Designing a minibinder against an Arenimonas phosphoglycerate mutase family protein

The target, a phosphoglycerate mutase family protein from an unclassified Arenimonas, has this sequence: MNAGKCRNAAMLALLISGAVSAQSHTVFLVRHAEKATEPVSDPPLSAAGMQRADTLAHLLANAKPVAIYTSQYQRTQLTAKPLVDAVGIAITVVPIDKATATEYPQQLREQICAQAPDSNAVIIGHSNTIPAIATAWTGHSVRPIADDEYNRILMLKLKECIVVESLDLRY

The starting minibinder has this one: MAKLYEVIRIPYEIDIKGKKIEVEFTVYSTDPNITPEEAIEENGDLEERLYIILEALEELLSR

Backbone model:
Amino acid sequence: MNAGKCRNAAMLALLISGAVSAQSHTVFLVRHAEKATEPVSDPPLSAAGMQRADTLAHLLANAKPVAIYTSQYQRTQLTAKPLVDAVGIAITVVPIDKATATEYPQQLREQICAQAPDSNAVIIGHSNTIPAIATAWTGHSVRPIADDEYNRILMLKLKECIVVESLDLRY
Amino acid sequence: MAKLYEVIRIPYEIDIKGKKIEVEFTVYSTDPNITPEEAIEENGDLEERLYIILEALEELLSR
């Protein structure tokens, strides 16, 4: 129990609920890897994209994610595949629906926060959805992902389902 | 939903095997009166989270 600081933080009710089991999740948000030029509709990964997916698996396997989220498009699922193979966790598809697109960040946060306490998750999305998720969760602008930018990881820490820290790095 | 305040935004540059990796670290809080030092101390596992990624990056860049 963090007696003095807890009272001074004016979060007594929240602190009491957190003192029993402070739930923390680190969430890795990444854009899908480079796509092929063919077919135009729902293309797979290019050769460079497949290599990037392997690199991403190497980078994230030690985080031991318990959940890996993708959209319905195969480029996000194919980007996840080497990580799936490395950690043995199946993909959870959370479809992007135009009618509910504004609810998409909330859907992901709810699923992540329902996982075991202190568990980690990976979200593989798109150049528009990854910054939108981070912006919706923090209430603050996140730098856009450029058309040719595939090497970026946003690493967000959720504490009691609220973002407390982010790291924005390139690999 | 509680309002989040951006308490700290710090750019870092990490040198791994001669390659410079740019990282930006941001801290948020719902407490408008929290100091930067208090916010960092409450989340004092930044190095552990970086370590997960940095160890893997070091292996990739060691070639």

The site spans the target's edge strand, around V164 to D168, and a neighbouring helical patch from T55 to A63. The binder's second strand pairs with that edge, while its second helix lies across target M155 and L167 and reaches the patch. All structures and outcomes here are model predictions, and experiments might disagree. Each trial alters the best design so far, called the template.

1. What happens with L4F, I52L and A56M together? Predicted binding is greatly reduced. In the template, binder loop residue L4 rests against target T138 and I162, while helix residues I52 and A56 meet target A63 and the H58/L59 pair, respectively. The variant has no reliable placement, so crowding by larger side chains is only a guess.

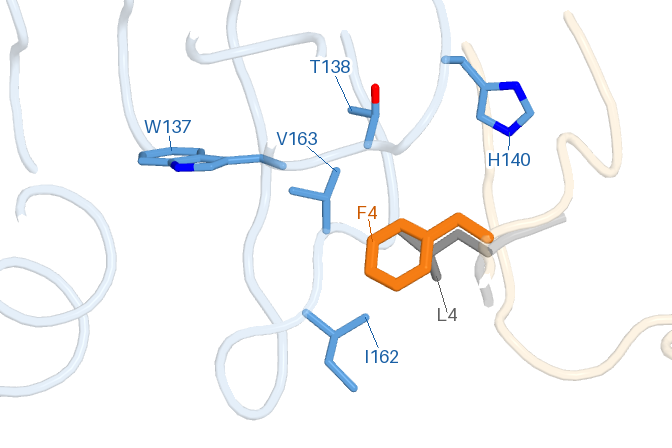
L4F near target T138, H140 and I162, with the old side chain gray, the new one orange and target residues blue. Throughout, dashed lines are the polar contacts of just the one model drawn; the description keeps to bonds found in a majority of the models.

2. How does E47F, in the second helix, fare? The modelled interaction gets stronger, and this becomes the template. The glutamate had no steady partner, and the phenylalanine only grazes target L167. Elsewhere, binder I21 gains contact with target L169 and Y171, and binder K19 hydrogen-bonds to the Y171 backbone. The benefit may therefore come indirectly, through how the binder sits.

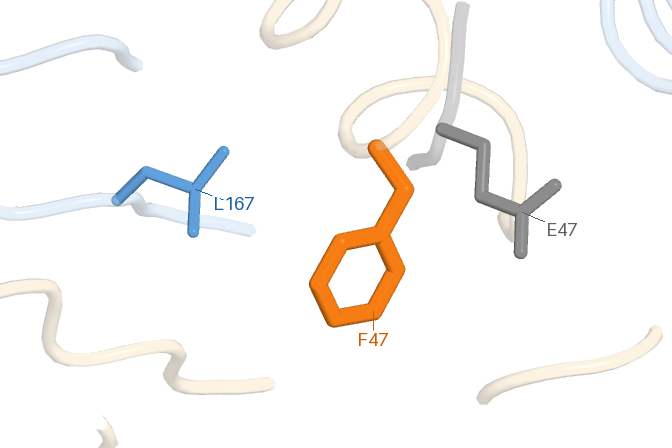
E47F beside target L167, with the old binder laid onto the new pose.

3. Does E24I, on the pairing strand, make a difference? Predicted binding is essentially unchanged, and the template stays. Isoleucine removes a negative charge near target D168 and touches target R143. Both residues make the same backbone pairing with D168, which may matter more than the side chain.

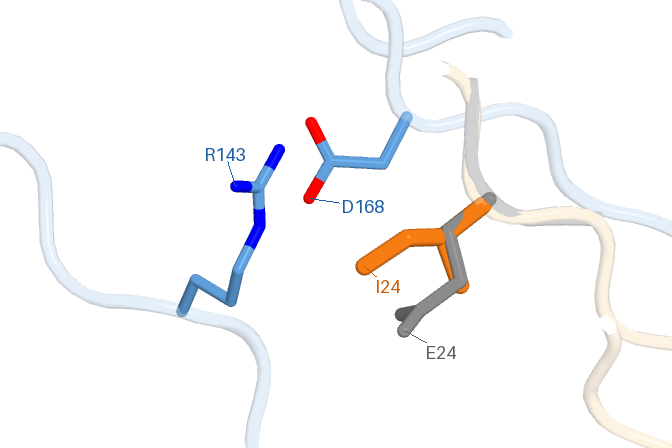
E24I with target R143 and D168.

4. What about T26L, E42D, G44I and A56V? The predicted effect is strongly negative. Binder T26 had paired with target S166, E42 had a backbone hydrogen bond with target K159, G44 sat near target E165, and A56 met target H58 and L59. Isoleucine might strain a loop shaped around glycine, but no dependable complex emerges to test that idea.

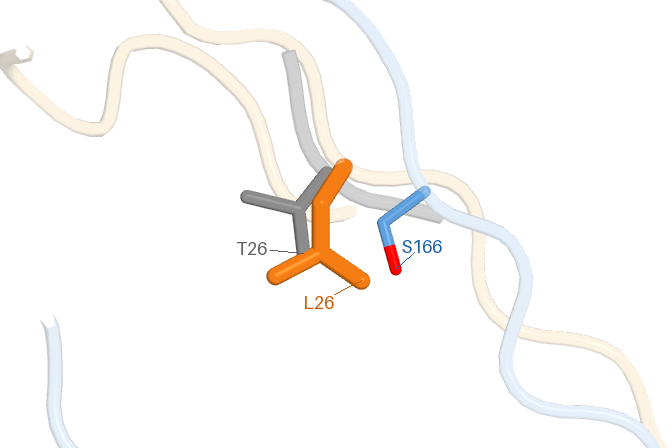
T26L opposite target S166.

5. Where do I21V, L46Q and R49H take us? The design is more likely to bind, by the model, and all three enter the template. Binder R49 touched only target T26, whereas histidine hydrogen-bonds to target T26 and N120 and lies against target F28. Binder Q46 has fewer neighbours than leucine had but bonds to the target M155 backbone, and V21 keeps target L169 while losing Y171. Binder N43 also gains hydrogen bonds. The histidine looks useful, though its share cannot be separated.

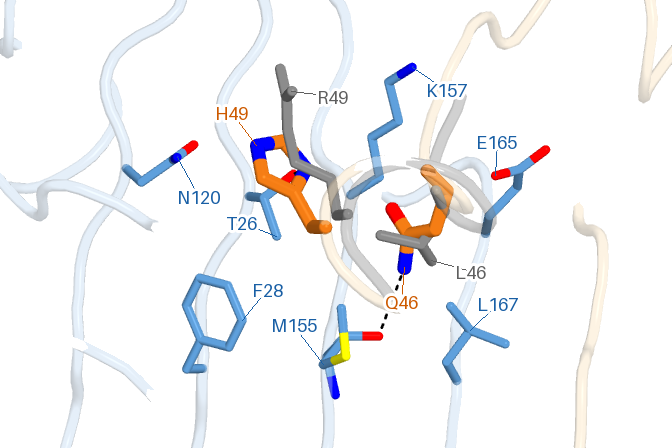
L46Q and R49H among target T26, F28, N120, M155, K157, E165 and L167.

6. Next, what do V21L, E24K and I40K do? The modelled interaction gets weaker. Binder L21 regains target Y171, but K24 exchanges a like charge near target D168 for one near target R143. Binder K40 loses isoleucine's faint contact with target E165, and N43 loses its hydrogen bond there. Reversing the charge at 24 may simply relocate a repulsion.

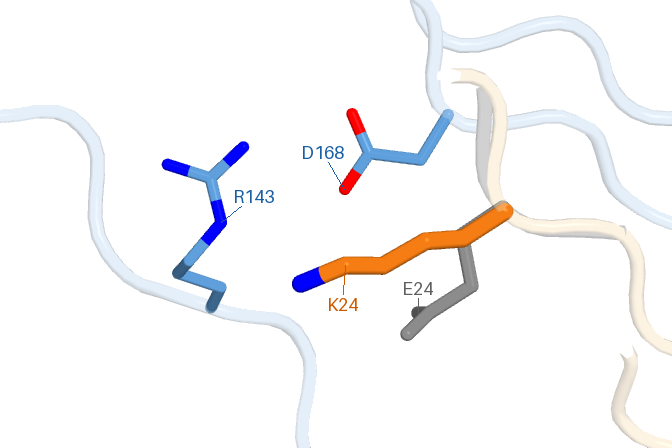
E24K with target R143 and D168.

7. Suppose E24K comes with E6Q, Y28V and A56M? The set is predicted to be severely damaging, with no credible bound arrangement. Binder E6 only brushed target H140, but Y28 covered target T138, H140, V163 and V164. Valine may be too small for that surface, or methionine too large at 56.

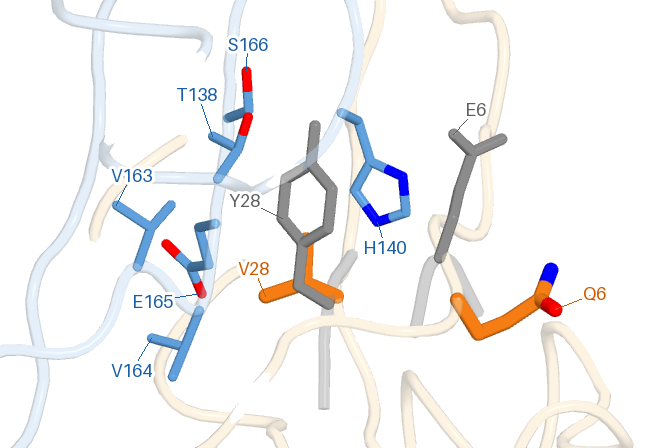
Y28V and E6Q near target T138, H140, V163 and V164.

8. How do E22Y, V23N, V27W and Q46Y turn out? Predicted binding falls sharply. On the strand, binder Y22 keeps its backbone pairing with target R170 but forfeits glutamate's salt bridge, while N23 and W27 lean on target L169 and E165, respectively. In the helix, Y46 retains only E165, losing target M155, K157 and L167. The ring may fit that recess poorly.

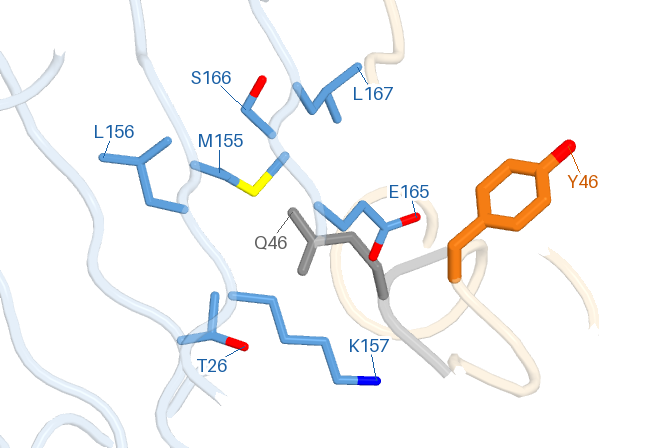
Q46Y among target M155, K157, E165 and L167.

9. What follows from L4V, F25K and Y28P? The design is far less likely to bind, by the model, and finds no convincing position on the target. Binder F25 had lain over target E165 and L167, and Y28 had paired with target V164. Proline lacks the backbone NH used in strand pairing, making it a suspect, though not an isolated one.

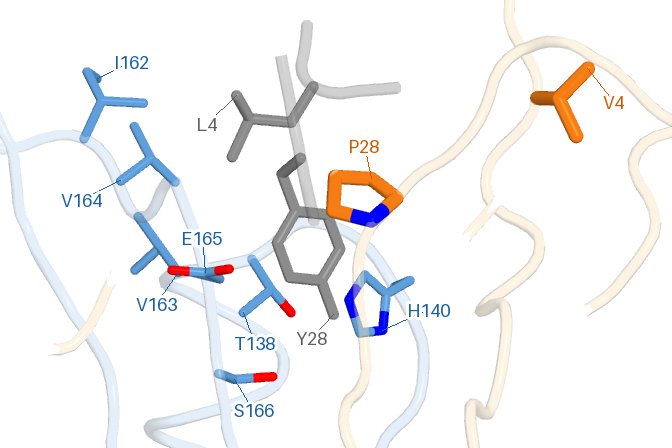
Y28P and L4V near target T138, I162, V163 and V164.

10. Now consider E42N, D45E, L50M and L57N: what happens? The predicted effect is heavily negative. Binder M50 and N57 preserve contact with target L167 and L59, respectively. However, position 42 loses its backbone bond with target K159, position 45 its salt bridge with target K157, and binder E22 its pairing with target R170. Keeping the charge at 45 does not preserve the bridge here, perhaps because reach matters too.

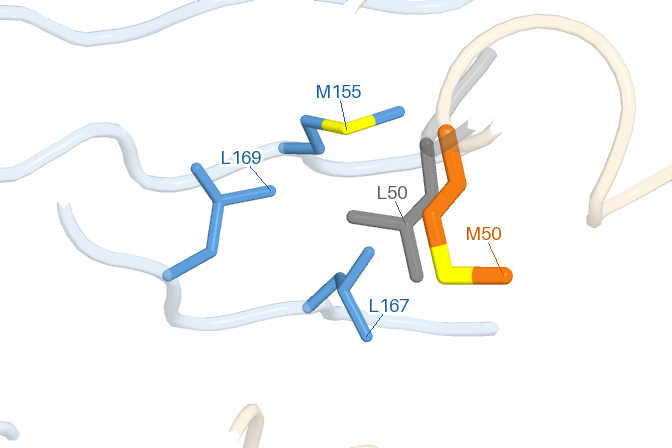
L50M beside target M155, L167 and L169.

11. What does F25K do alone? It is predicted to be tolerated, without enough gain to replace the template. Lysine's long carbon chain still lies along target E165 and L167, and its tip forms a salt bridge with E165, while binder N43 loses hydrogen bonds nearby. Trial 9's collapse therefore seems to require at least one of the other changes.

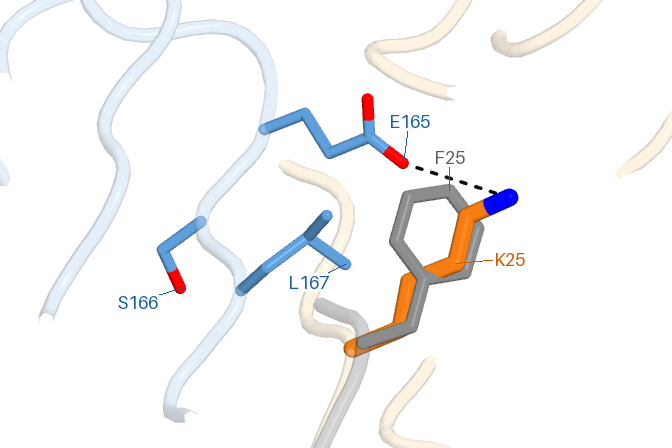
F25K over target E165, S166 and L167.

12. And L4F with E6Q, K19H and F47Y? The modelled interaction gets much weaker. Binder F4 and H19 keep their predecessors' partners, Q6 settles against target H140, and Y47 slips away from target L167. Binder N43 loses its hydrogen bonds to target K157, V164 and E165, but these shifts do not clearly explain so large a drop.

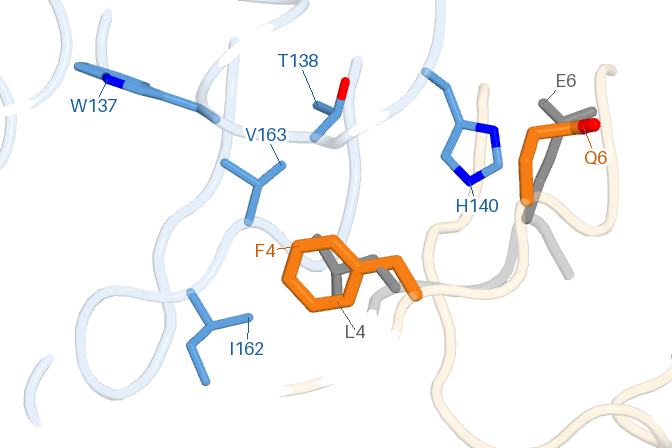
L4F and E6Q near target T138, H140 and I162.

13. What comes of Y28F, I34M, Q46L and I52G? Predicted binding is improved, and all four pass into the template. Restored binder L46 trades glutamine's hydrogen bond for a broad fit against target T26, M155 to K157 and E165 to L167, plausibly suiting this largely nonpolar recess. Binder F28 keeps tyrosine's contacts, position 34 still has no steady partner, and G52 gives up target N62 and A63. Binder D45 gains a salt bridge with target K159. Credit belongs to the group.

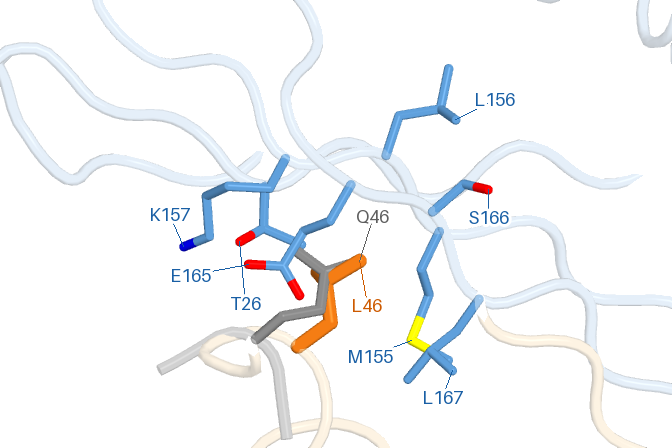
Q46L among target T26, M155, L156, K157, E165 and L167.

14. How does the model treat Y12A, V27E and L60F? Predicted binding is reduced. Binder A12 loses tyrosine's slight touch on target L167, E27 brings a negative charge up against target E165, and F60 keeps target H58 but loses T55. Binder D45 switches its bridge from target K159 to K157. Repulsion and a poorer fit at the helix end could both contribute.

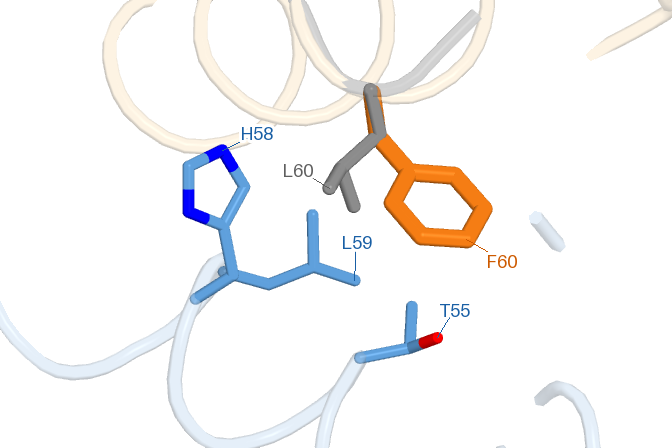
L60F beside target T55, H58 and L59.

15. Does T26S, on the binder's strand, matter? The predicted effect is neutral, and the template keeps threonine. Serine pairs with target S166 through the same backbone atoms, so the missing methyl group appears dispensable.

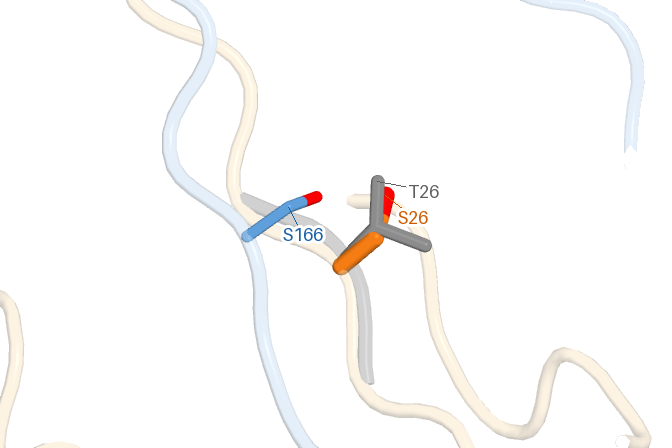
Binder T26S opposite target S166.

16. What is the result of M1Y, V23H and L60H? They are predicted to be highly damaging. Binder Y1 finds target R109, H23 presses more closely on target L167 and L169, and H60 hydrogen-bonds to target T55 while leaving H58. Meanwhile, binder V21, L46 and L50 lose target Y171, L156 and M155, respectively. The new contacts may come at the cost of the central fit.

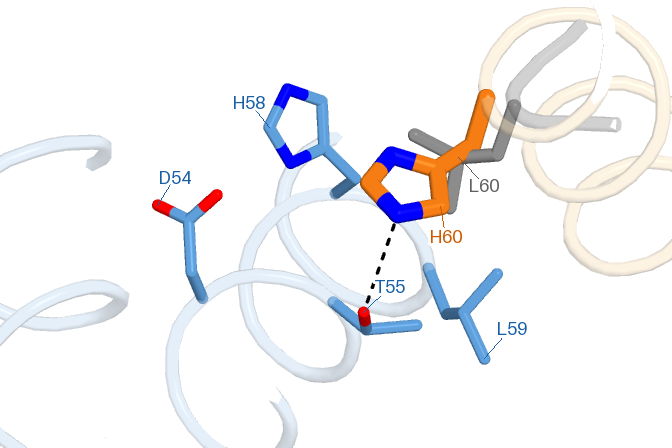
L60H near target D54, T55, H58 and L59.

17. What if the binder takes F28L? Predicted binding stays about level, and the template is retained. Leucine keeps target T138 and V163 and the backbone pairing with V164, though its reach no longer extends to H140. An aromatic ring seems optional here.

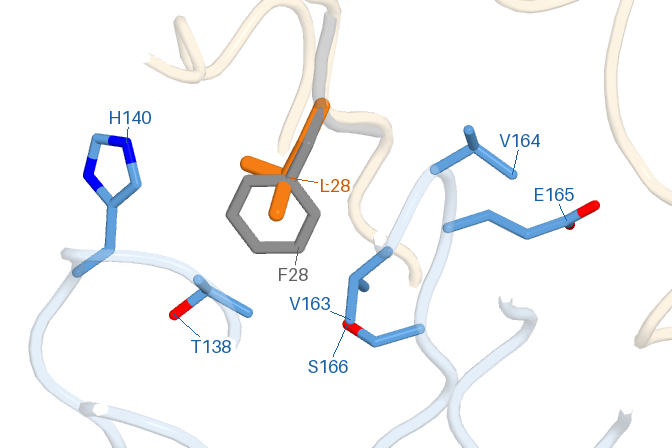
Binder F28L near target T138, H140, V163 and V164.

The best design is the template from trial 13, predicted to bind far better than the start through a confidently modelled interface. It carries I21V, Y28F, I34M, E47F, R49H and I52G, with leucine back at 46.

Its sequence is: MAKLYEVIRIPYEIDIKGKKVEVEFTVFSTDPNMTPEEAIEENGDLFEHLYGILEALEELLSR

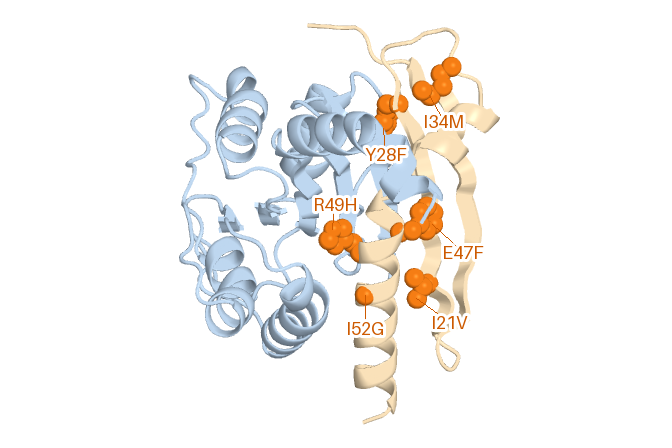
The final complex, with the target pale blue, the binder pale orange and side chains that differ from the start as orange spheres.

What does this target want? The predictions favor an unbroken strand whose positions 22, 24, 26 and 28 pair with target R170, D168, S166 and V164. Side chains there have some freedom: glutamate or isoleucine at 24, threonine or serine at 26, and phenylalanine or leucine at 28. Position 25 accepts phenylalanine or lysine, both able to cover target E165 and L167.

On the helix, the favored design sets binder L46, L50 and I53 over the nonpolar surface around target M155, L167 and L169. Phenylalanine at 47 is the only change predicted to help on its own. Binder H49 hydrogen-bonds to target T26, D45 offers an acid to the nearby lysines, and A56 and L60 meet the helical patch. At the margins, binder L4 covers target T138 and I162, and V21 covers L169 and Y171.

The predictions argue against proline in the pairing strand, added negative charge beside target E165, larger residues at binder 56, and rings at 4, 46 or 60. Each of these appears only alongside other changes, so they remain cautions rather than rules.